A binder for this site faces a mixed chemical problem: it must cover nonpolar side chains on helices and strands while accommodating the charged and polar groups among them. The target is a YCII-related domain-containing protein from Alcanivoracaceae, and the binder is a nanobody. All structures and changes in binding described here are computed, not measured.

Target sequence: MKYLCLVYIDEQRLAALPRQALDRLAADSAAYDSALQQRHCVLDARCLRSAQLATTVRPGHPDANVPLITDGPYADTSEQLSGYMLIEAGDLDQAIRIAAQIPAGALGCVEIRPLGP

Starting nanobody: QVQLQESGGGLVQTGGSLRLSCKASGRTSSVIITAWSRQAPGKQREFVASIITKTRRTYYSGSVKGRFTVSRDNAKETVYLQMNDLKPEDSAVYYCAAVAETPSYTLFGYRQYWGRGTQVTVSS

In silico complex, binder last:
């Protein structure tokens, strides 16, 4: 079964990291990526550009013939979508174990969404 | 690479004000967050304030909230820390830090850069 792991990072926690903690997270992320590649369970993974560069589009705005377009992410929160990992896992328990070890998730959370049929 | 230069530190009396500057140079377009931290002798470095580059959303530690204000001048690539109602407990070396995006094949594509610091001393 395929699961989409959505990685959210709290921008305040990222801003407040000491130098050594940020460097350790970068190293841990590289190590975990290598371990997952050897297991062949990752179908796709991307680090997203900052949510500050997001554009939100709302089609069908009632006051206009064109969609409503705004700068920034959909949600105005401190935890912002920063990356994704599409995985193959036998069940949700396995997906949780994979997601719980994503180092960047310690700065926020990881949301696991099963893919539709 | 991003280089940071703090300025504006000095000696000030309790209750006084000071404005610190952090000028960035190099690959500044990759900077997404600028933060101020401080370190007093014998203490751990602590977070003071931060500003998000594009949204200008700001965050403050509890000890400085209401007294300090962080702001950004995009044209000058400079972040400011306005410090009002200064107390002896605010005496420290103040450091500017930048979080920048870096190309990465992992889910953590960030690097941190630090300035050399500027001394702030608040006398009784």
């Amino acid at each position: 079964m395929k699961y989409l792991c959505l990685v959210y990072i709290d921008e305040q926690r990222l801003a407040a990291l000491p130098r050594q903690a940020l460097d350790r997270l970068a190293a841990d992320s590289a190590a975990y990526d290598s371990a997952l590649q050897q297991r062949h369970c990752v179908l796709d993974a991307r680090c997203l550009r900052s949510a500050q560069l997001a554009t939100t589009v709302r089609p069908g705005h009632p006051d206009a013939n064109v969609p409503l377009i705004t700068d920034g992410p959909y949600a105005d929160t401190s935890e912002q979508l920063s990356g994704y990992m599409l995985i193959e896992a036998g069940d949700l328990d396995q997906a949780i174990r994979i997601a719980a070890q994503i180092p960047a998730g310690a700065l926020g959370c990881v949301e696991i969404r099963p893919l539709g049929p | 690479q991003v280089q940071l230069q703090e300025s504006g530190g000095g000696l000030v009396q309790t209750g006084g004000s000071l404005r610190l500057s952090c000028k960035a140079s190099g690959r500044t377009s990759s900077v997404i967050i600028t933060a101020w931290s401080r370190q007093a002798p014998g203490k751990q470095r602590e977070f003071v304030a931060s500003i998000i580059t594009k949204t200008r959303r700001t965050y403050y530690s509890g000890s400085v909230k209401g007294r300090f204000t962080v702001s950004r001048d995009n044209a000058k690539e400079t972040v400011y820390l306005q410090m009002n109602d200064l107390k002896p407990e605010d005496s420290a070396v103040y450091y500017c830090a930048a979080v920048a995006e870096t190309p990465s094949y992992t889910l953590f594509g960030y690097r941190q850069y630090w300035g050399r610091g500027t001394q702030v001393t608040v006398s009784s």

Numbering runs sequentially along each chain, not by an antibody scheme. Each candidate makes substitutions in the current lead, initially the starting nanobody.

Problem: In CDR2, K54 contacts target Q52 and L53, while Y59 hydrogen-bonds to target E11. What do K54I and Y59F do?

Solution: Predicted binding is weaker. I54 keeps lysine's contacts, but F59 lacks the hydroxyl for the hydrogen bond, and binder R57 loses its salt bridges to target E11 and D76. These polar losses together may explain the decline.

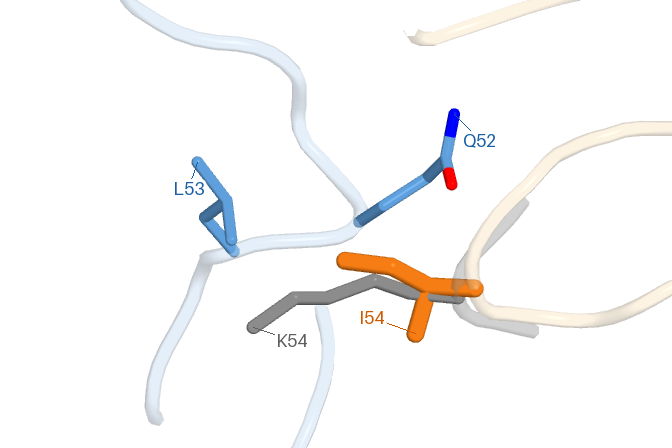
K54I beside target Q52 and L53, with the old side chain gray, the new one orange and target residues blue. These views use one predicted model apiece and draw its polar contacts as dashes; the text counts only contacts that most of the models share.

Problem: CDR3 residues S104 and R111 only graze target C47 and L22, respectively. How do S104D and R111G fare?

Solution: The candidate is predicted to bind more weakly. Neither new residue gains a partner, and packing against target S29 and S50 slips. Glycine may loosen the loop, though the contacts establish no cause.

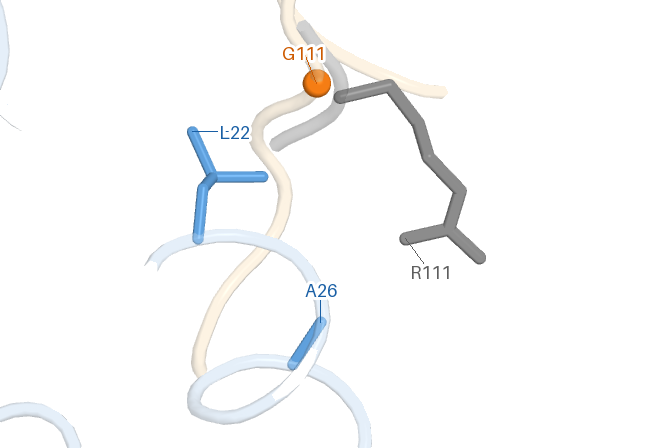
R111G near target L22 and A26.

Problem: Binder I52 rests against target E11 and Q52, while binder E101 bonds to target R49 and the S50 backbone. What follows from I52Y and E101I?

Solution: Predicted binding weakens. Y52 loses contact with target E11, and I101 still touches target R49 but makes neither the salt bridge nor the hydrogen bond. Removing a well-paired charge probably contributes.

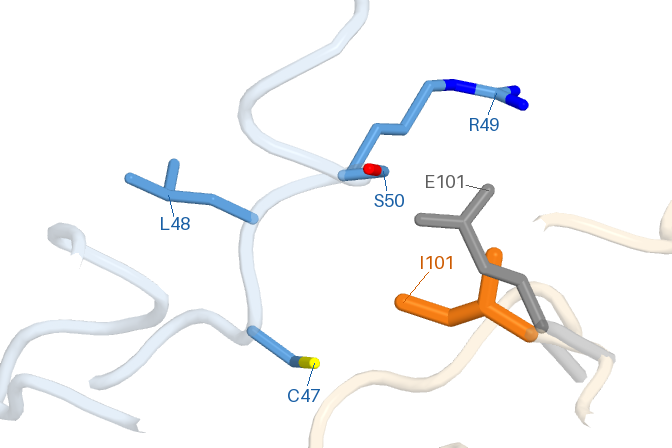
E101I beside target R49 and S50.

Problem: In CDR3, F108 nestles among target L14, L22, L25, A26, A104 and L107, and Q112 hydrogen-bonds to the target backbone at L17 and R19. What about F108Q with Q112F?

Solution: Predicted binding is far weaker, and no reliable complex emerges. The pair puts an amide in a nonpolar pocket and removes one that bonds to backbone, and either could be costly.

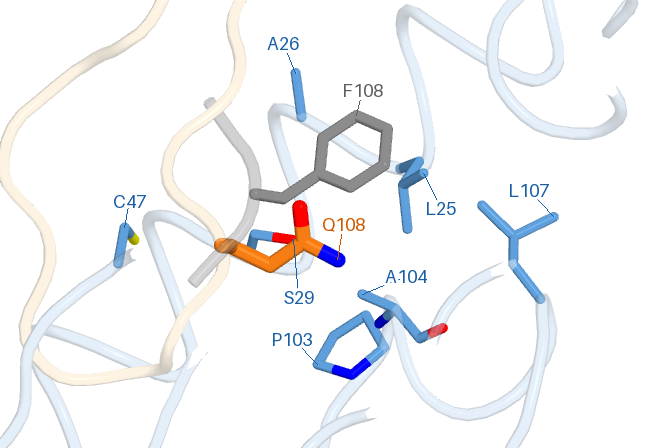
F108Q among target L25, A26, A104 and L107.

Problem: Binder T53 makes a backbone hydrogen bond to target Q52, and binder S104 brushes target C47. How do T53W and S104I compare?

Solution: They are predicted to weaken binding. W53 loses the hydrogen bond, and I104 has no lasting contact. The bulky indole may displace the CDR2 backbone.

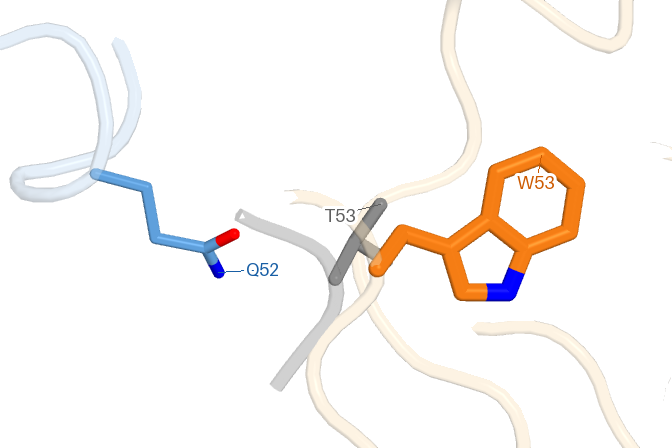
T53W beside target Q52.

Problem: Binder E101 pairs with target R49, and binder F108 fills the leucine-rich pocket. What happens with E101K and F108L?

Solution: This candidate is predicted to bind far more weakly, with no dependable placement. Lysine plausibly repels the arginine, while leucine may underfill the pocket.

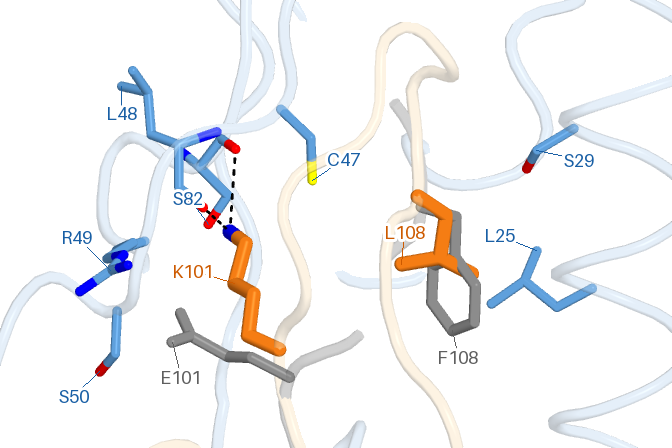
F108L and E101K with target L25, S29, R49 and S50.

Problem: Binder S50 skims target A15, and binder L107 lies against target R46 and M85. What is the effect of S50R and L107V?

Solution: Predicted binding is much weaker, and the arrangement becomes uncertain. Arginine may crowd the target helix, and valine may be too short to reach the strands.

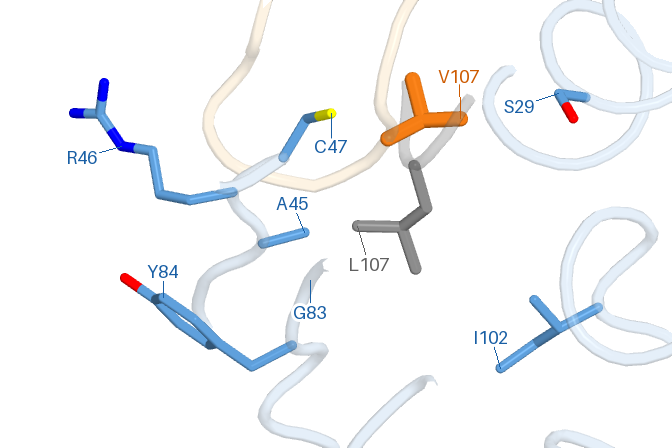
L107V, laid onto the earlier design's pose, near target R46, C47 and Y84.

Problem: Binder F108 occupies the pocket, and binder Y110 shares its contact with target L14. How do F108R and Y110L perform?

Solution: Binding is predicted to be far weaker, without a trustworthy structure. Burying a charge among leucines is a likely penalty, although losing the tyrosine ring may also matter.

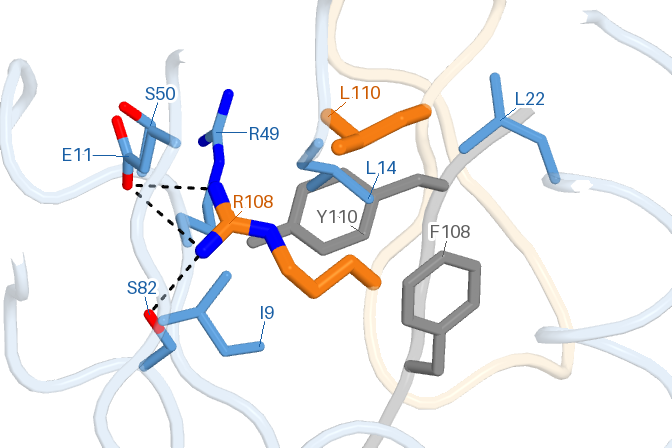
F108R and Y110L near target I9, L14 and L22.

Problem: In CDR3, T106 contacts target S29 and A30, while G109 scarcely reaches target C47. What do T106S and G109P change?

Solution: Predicted binding is stronger, and this becomes the current lead. S106 retains only target S29, while P109 settles against target C47. Proline may both add nonpolar contact and stiffen the loop, but its effect is not isolated.

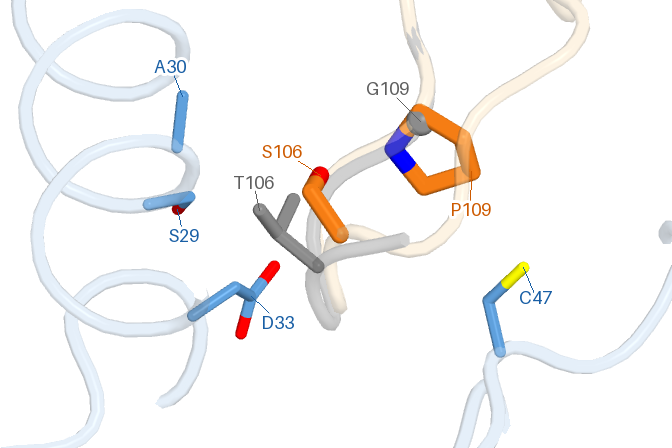
T106S and G109P beside target S29, A30 and C47.

Problem: Binder A35 lightly touches target A15, and binder P109 now meets target C47. What comes of A35P and P109L?

Solution: The candidate is predicted to bind much more weakly and cannot be placed reliably. Proline at 35 may disturb the nanobody's fold, while leucine at 109 may alter the loop's shape.

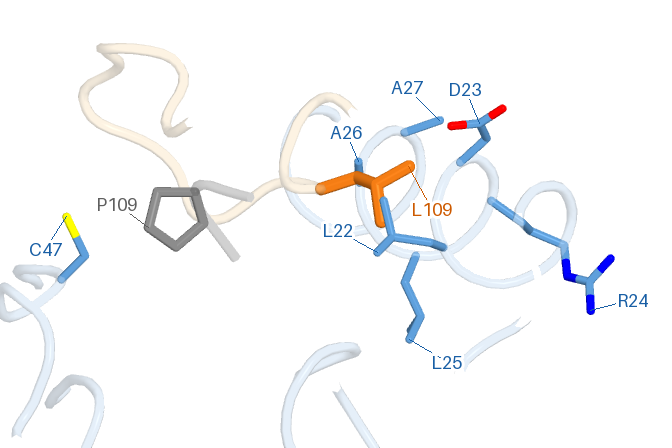
P109L, laid onto the earlier design's pose, near target L22, A26 and C47.

Problem: Binder I52 contacts target E11 and Q52, and binder K54 lies along target Q52 and L53. How do I52G and K54Y fare?

Solution: The pair is predicted to bind more tightly and is carried forward. Y54 adds a hydrogen bond to target R49, and binder T55 gains a backbone bond to target Q52. G52 makes little contact, and binder R57 and Y59 lose their bonds to target E11. A better-seated CDR2 may outweigh those losses.

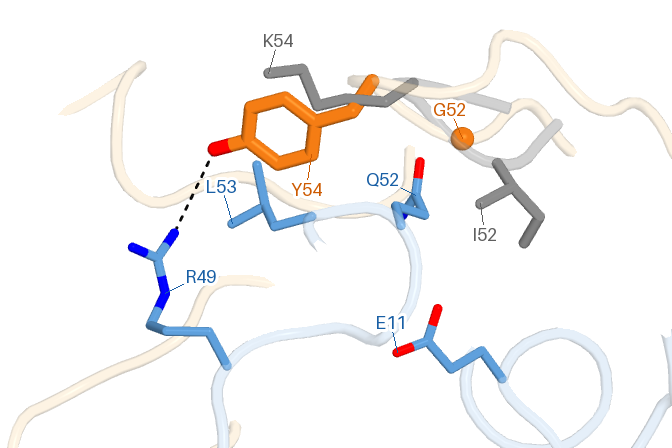
K54Y and I52G with target E11, R49, Q52 and L53.

Problem: Binder Y110 covers target I9 and L14, while binder Q112 bonds to the target backbone. What results from Y110R and Q112M?

Solution: Predicted binding is weaker. R110 forms a salt bridge with target E11, and M112 touches target A15 and L22. These apparently fail to repay the lost aromatic packing and glutamine hydrogen bonds.

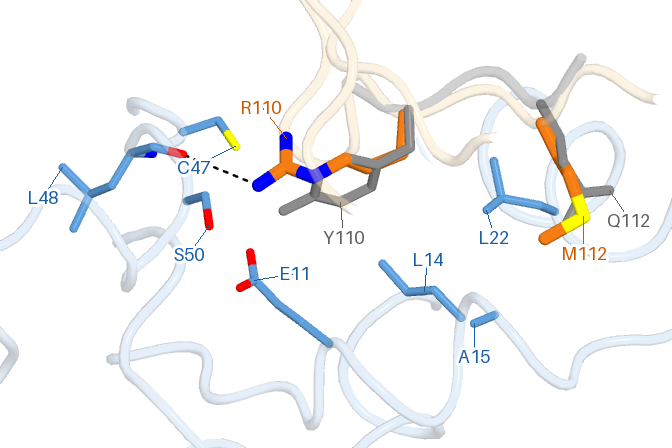
Y110R and Q112M near target E11, L14, A15 and L22.

Problem: Binder I32 contacts target S50 and Q52, and binder Y105 grazes target D33. What do I32F and Y105F do?

Solution: Predicted binding is about the same, so the current lead stays. F32 additionally reaches target E11 and L14, while F105 remains peripheral. Extra contact evidently need not bring a gain.

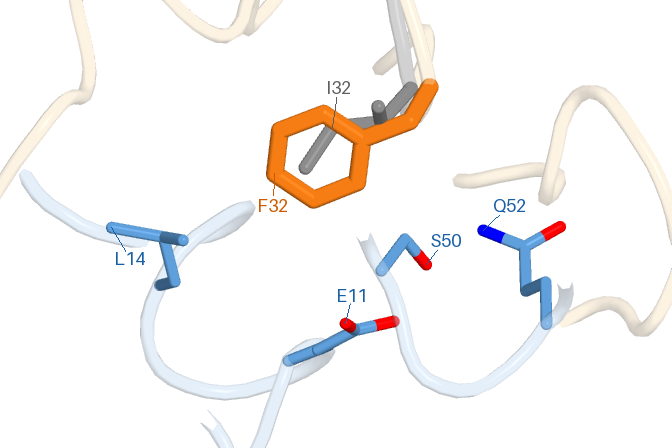
I32F among target E11, L14, S50 and Q52.

Problem: Binder Y54 hydrogen-bonds to target R49, and binder R111 brushes target L22. What happens with Y54R and R111Y?

Solution: Predicted binding is far weaker. R54 loses that bond, binder T55 loses its bond to target Q52, and Y111 gains nothing. Charge repulsion may contribute, but lysine is tolerated at 54 in earlier leads, so the size of the drop is unexplained.

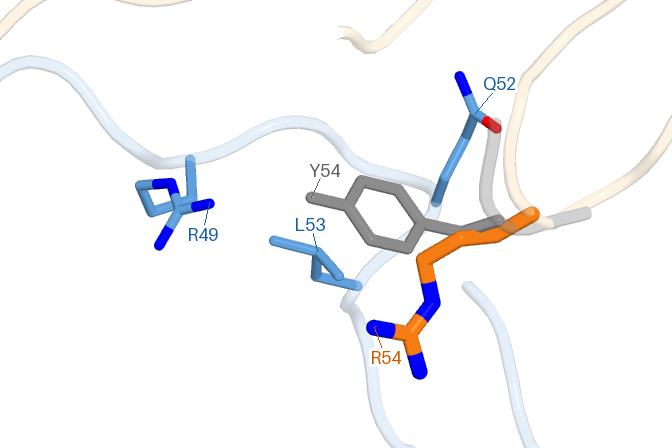
Y54R beside target R49, Q52 and L53.

Problem: Binder V99 rests on target L14, and binder R111 has only glancing contact with target L22. How do V99I and R111K compare?

Solution: Predicted binding hardly changes, and this candidate is set aside. I99 and framework F47 reach target A15, but binder R45 approaches the similarly charged target R19. These effects may cancel.

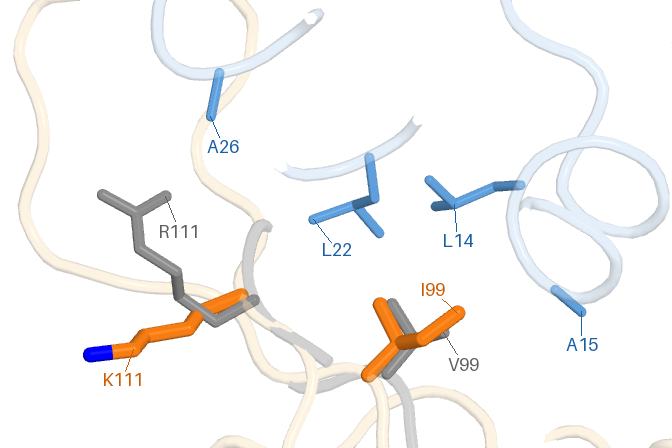
V99I and R111K near target L14, A15 and L22.

Problem: Binder V99 touches target L14, whereas binder T102 has no consistent partner. What follows from V99I with T102I?

Solution: This candidate is predicted to bind more tightly and becomes the current lead. I99 stays on target L14, binder F47 gains target A15, and binder I102 remains unengaged. Comparison with the previous candidate suggests a role for T102I or for retaining R111, which the contacts do not explain.

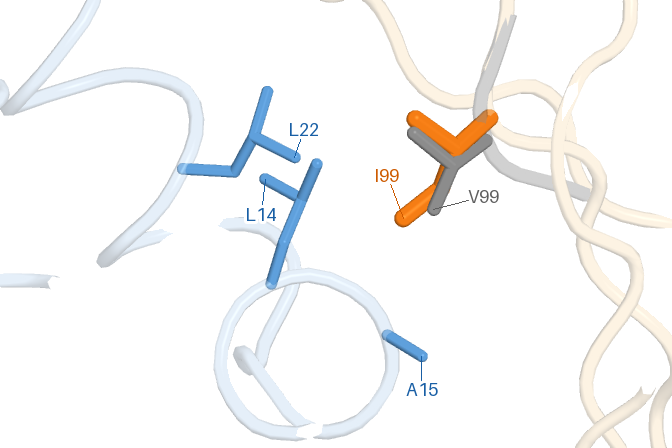
V99I beside target L14, A15 and L22.

Problem: Binder G52 hardly meets target Q52, and binder S106 sits against target S29. What about G52S and S106N?

Solution: Predicted binding is essentially unchanged, and neither substitution is kept. S52 packs against target Q52 and N106 adds target D33, perhaps offsetting contacts lost by binder F47 and T55.

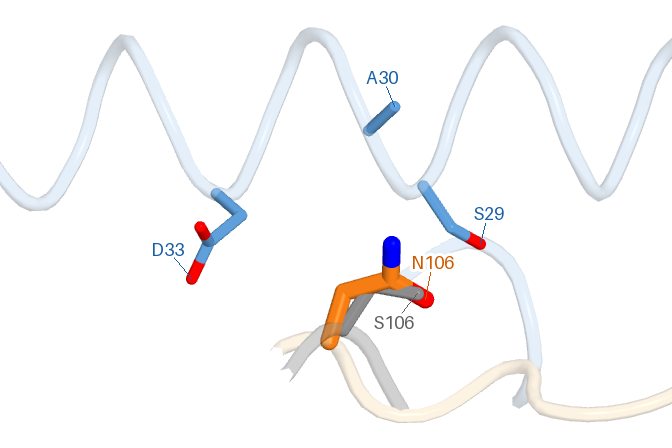
S106N beside target S29, A30 and D33.

Problem: Binder S29 in CDR1 skims target R49, and binder Y110 lies on target I9 and L14. How do S29Q and Y110V fare?

Solution: The candidate is predicted to bind more weakly. Q29 finds no stable partner, V110 touches target L22 instead of tyrosine's partners, and binder L107 loses target Y84. Valine is probably too small to replace the ring.

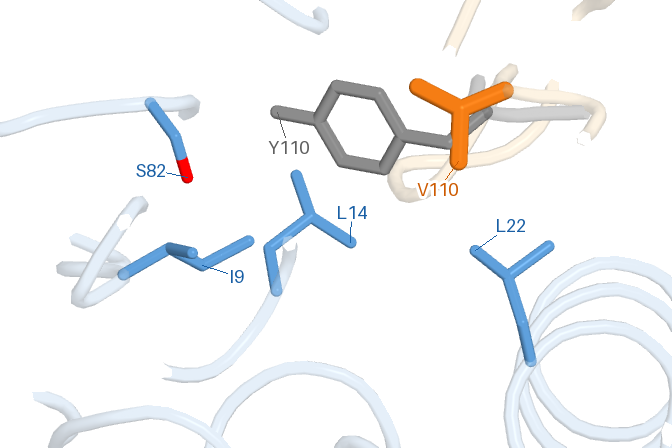
Y110V near target I9, L14 and L22.

The best design carries I52G, K54Y, V99I, T102I, T106S and G109P. Its predicted binding is far stronger than the starting nanobody's, and its interface is modelled with confidence.

Final sequence: QVQLQESGGGLVQTGGSLRLSCKASGRTSSVIITAWSRQAPGKQREFVASIGTYTRRTYYSGSVKGRFTVSRDNAKETVYLQMNDLKPEDSAVYYCAAIAEIPSYSLFPYRQYWGRGTQVTVSS

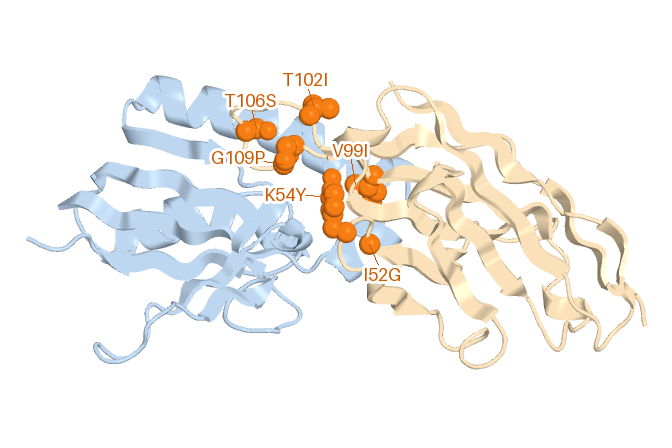
The final complex, with the target pale blue, the binder pale orange and substituted side chains as orange spheres.

The predictions favor a nonpolar CDR3 core: aromatic F108 in the leucine-rich pocket, Y110 over target I9 and L14, L107 against target Y84 and M85, and proline at 109 beside target C47. Around it, they favor an acidic binder residue at 101 facing target R49, an amide at 112 for the target backbone, and a CDR2 backbone that hydrogen-bonds to target Q52, with a small residue at binder position 52 and tyrosine at 54. Binder positions 32, 105 and 106 appear more forgiving.

They disfavor polar or smaller replacements for the core aromatics, loss of the acid at 101, and bulk at binder positions 50 and 53. Because the substitutions come in pairs, each preference for a single position remains an inference.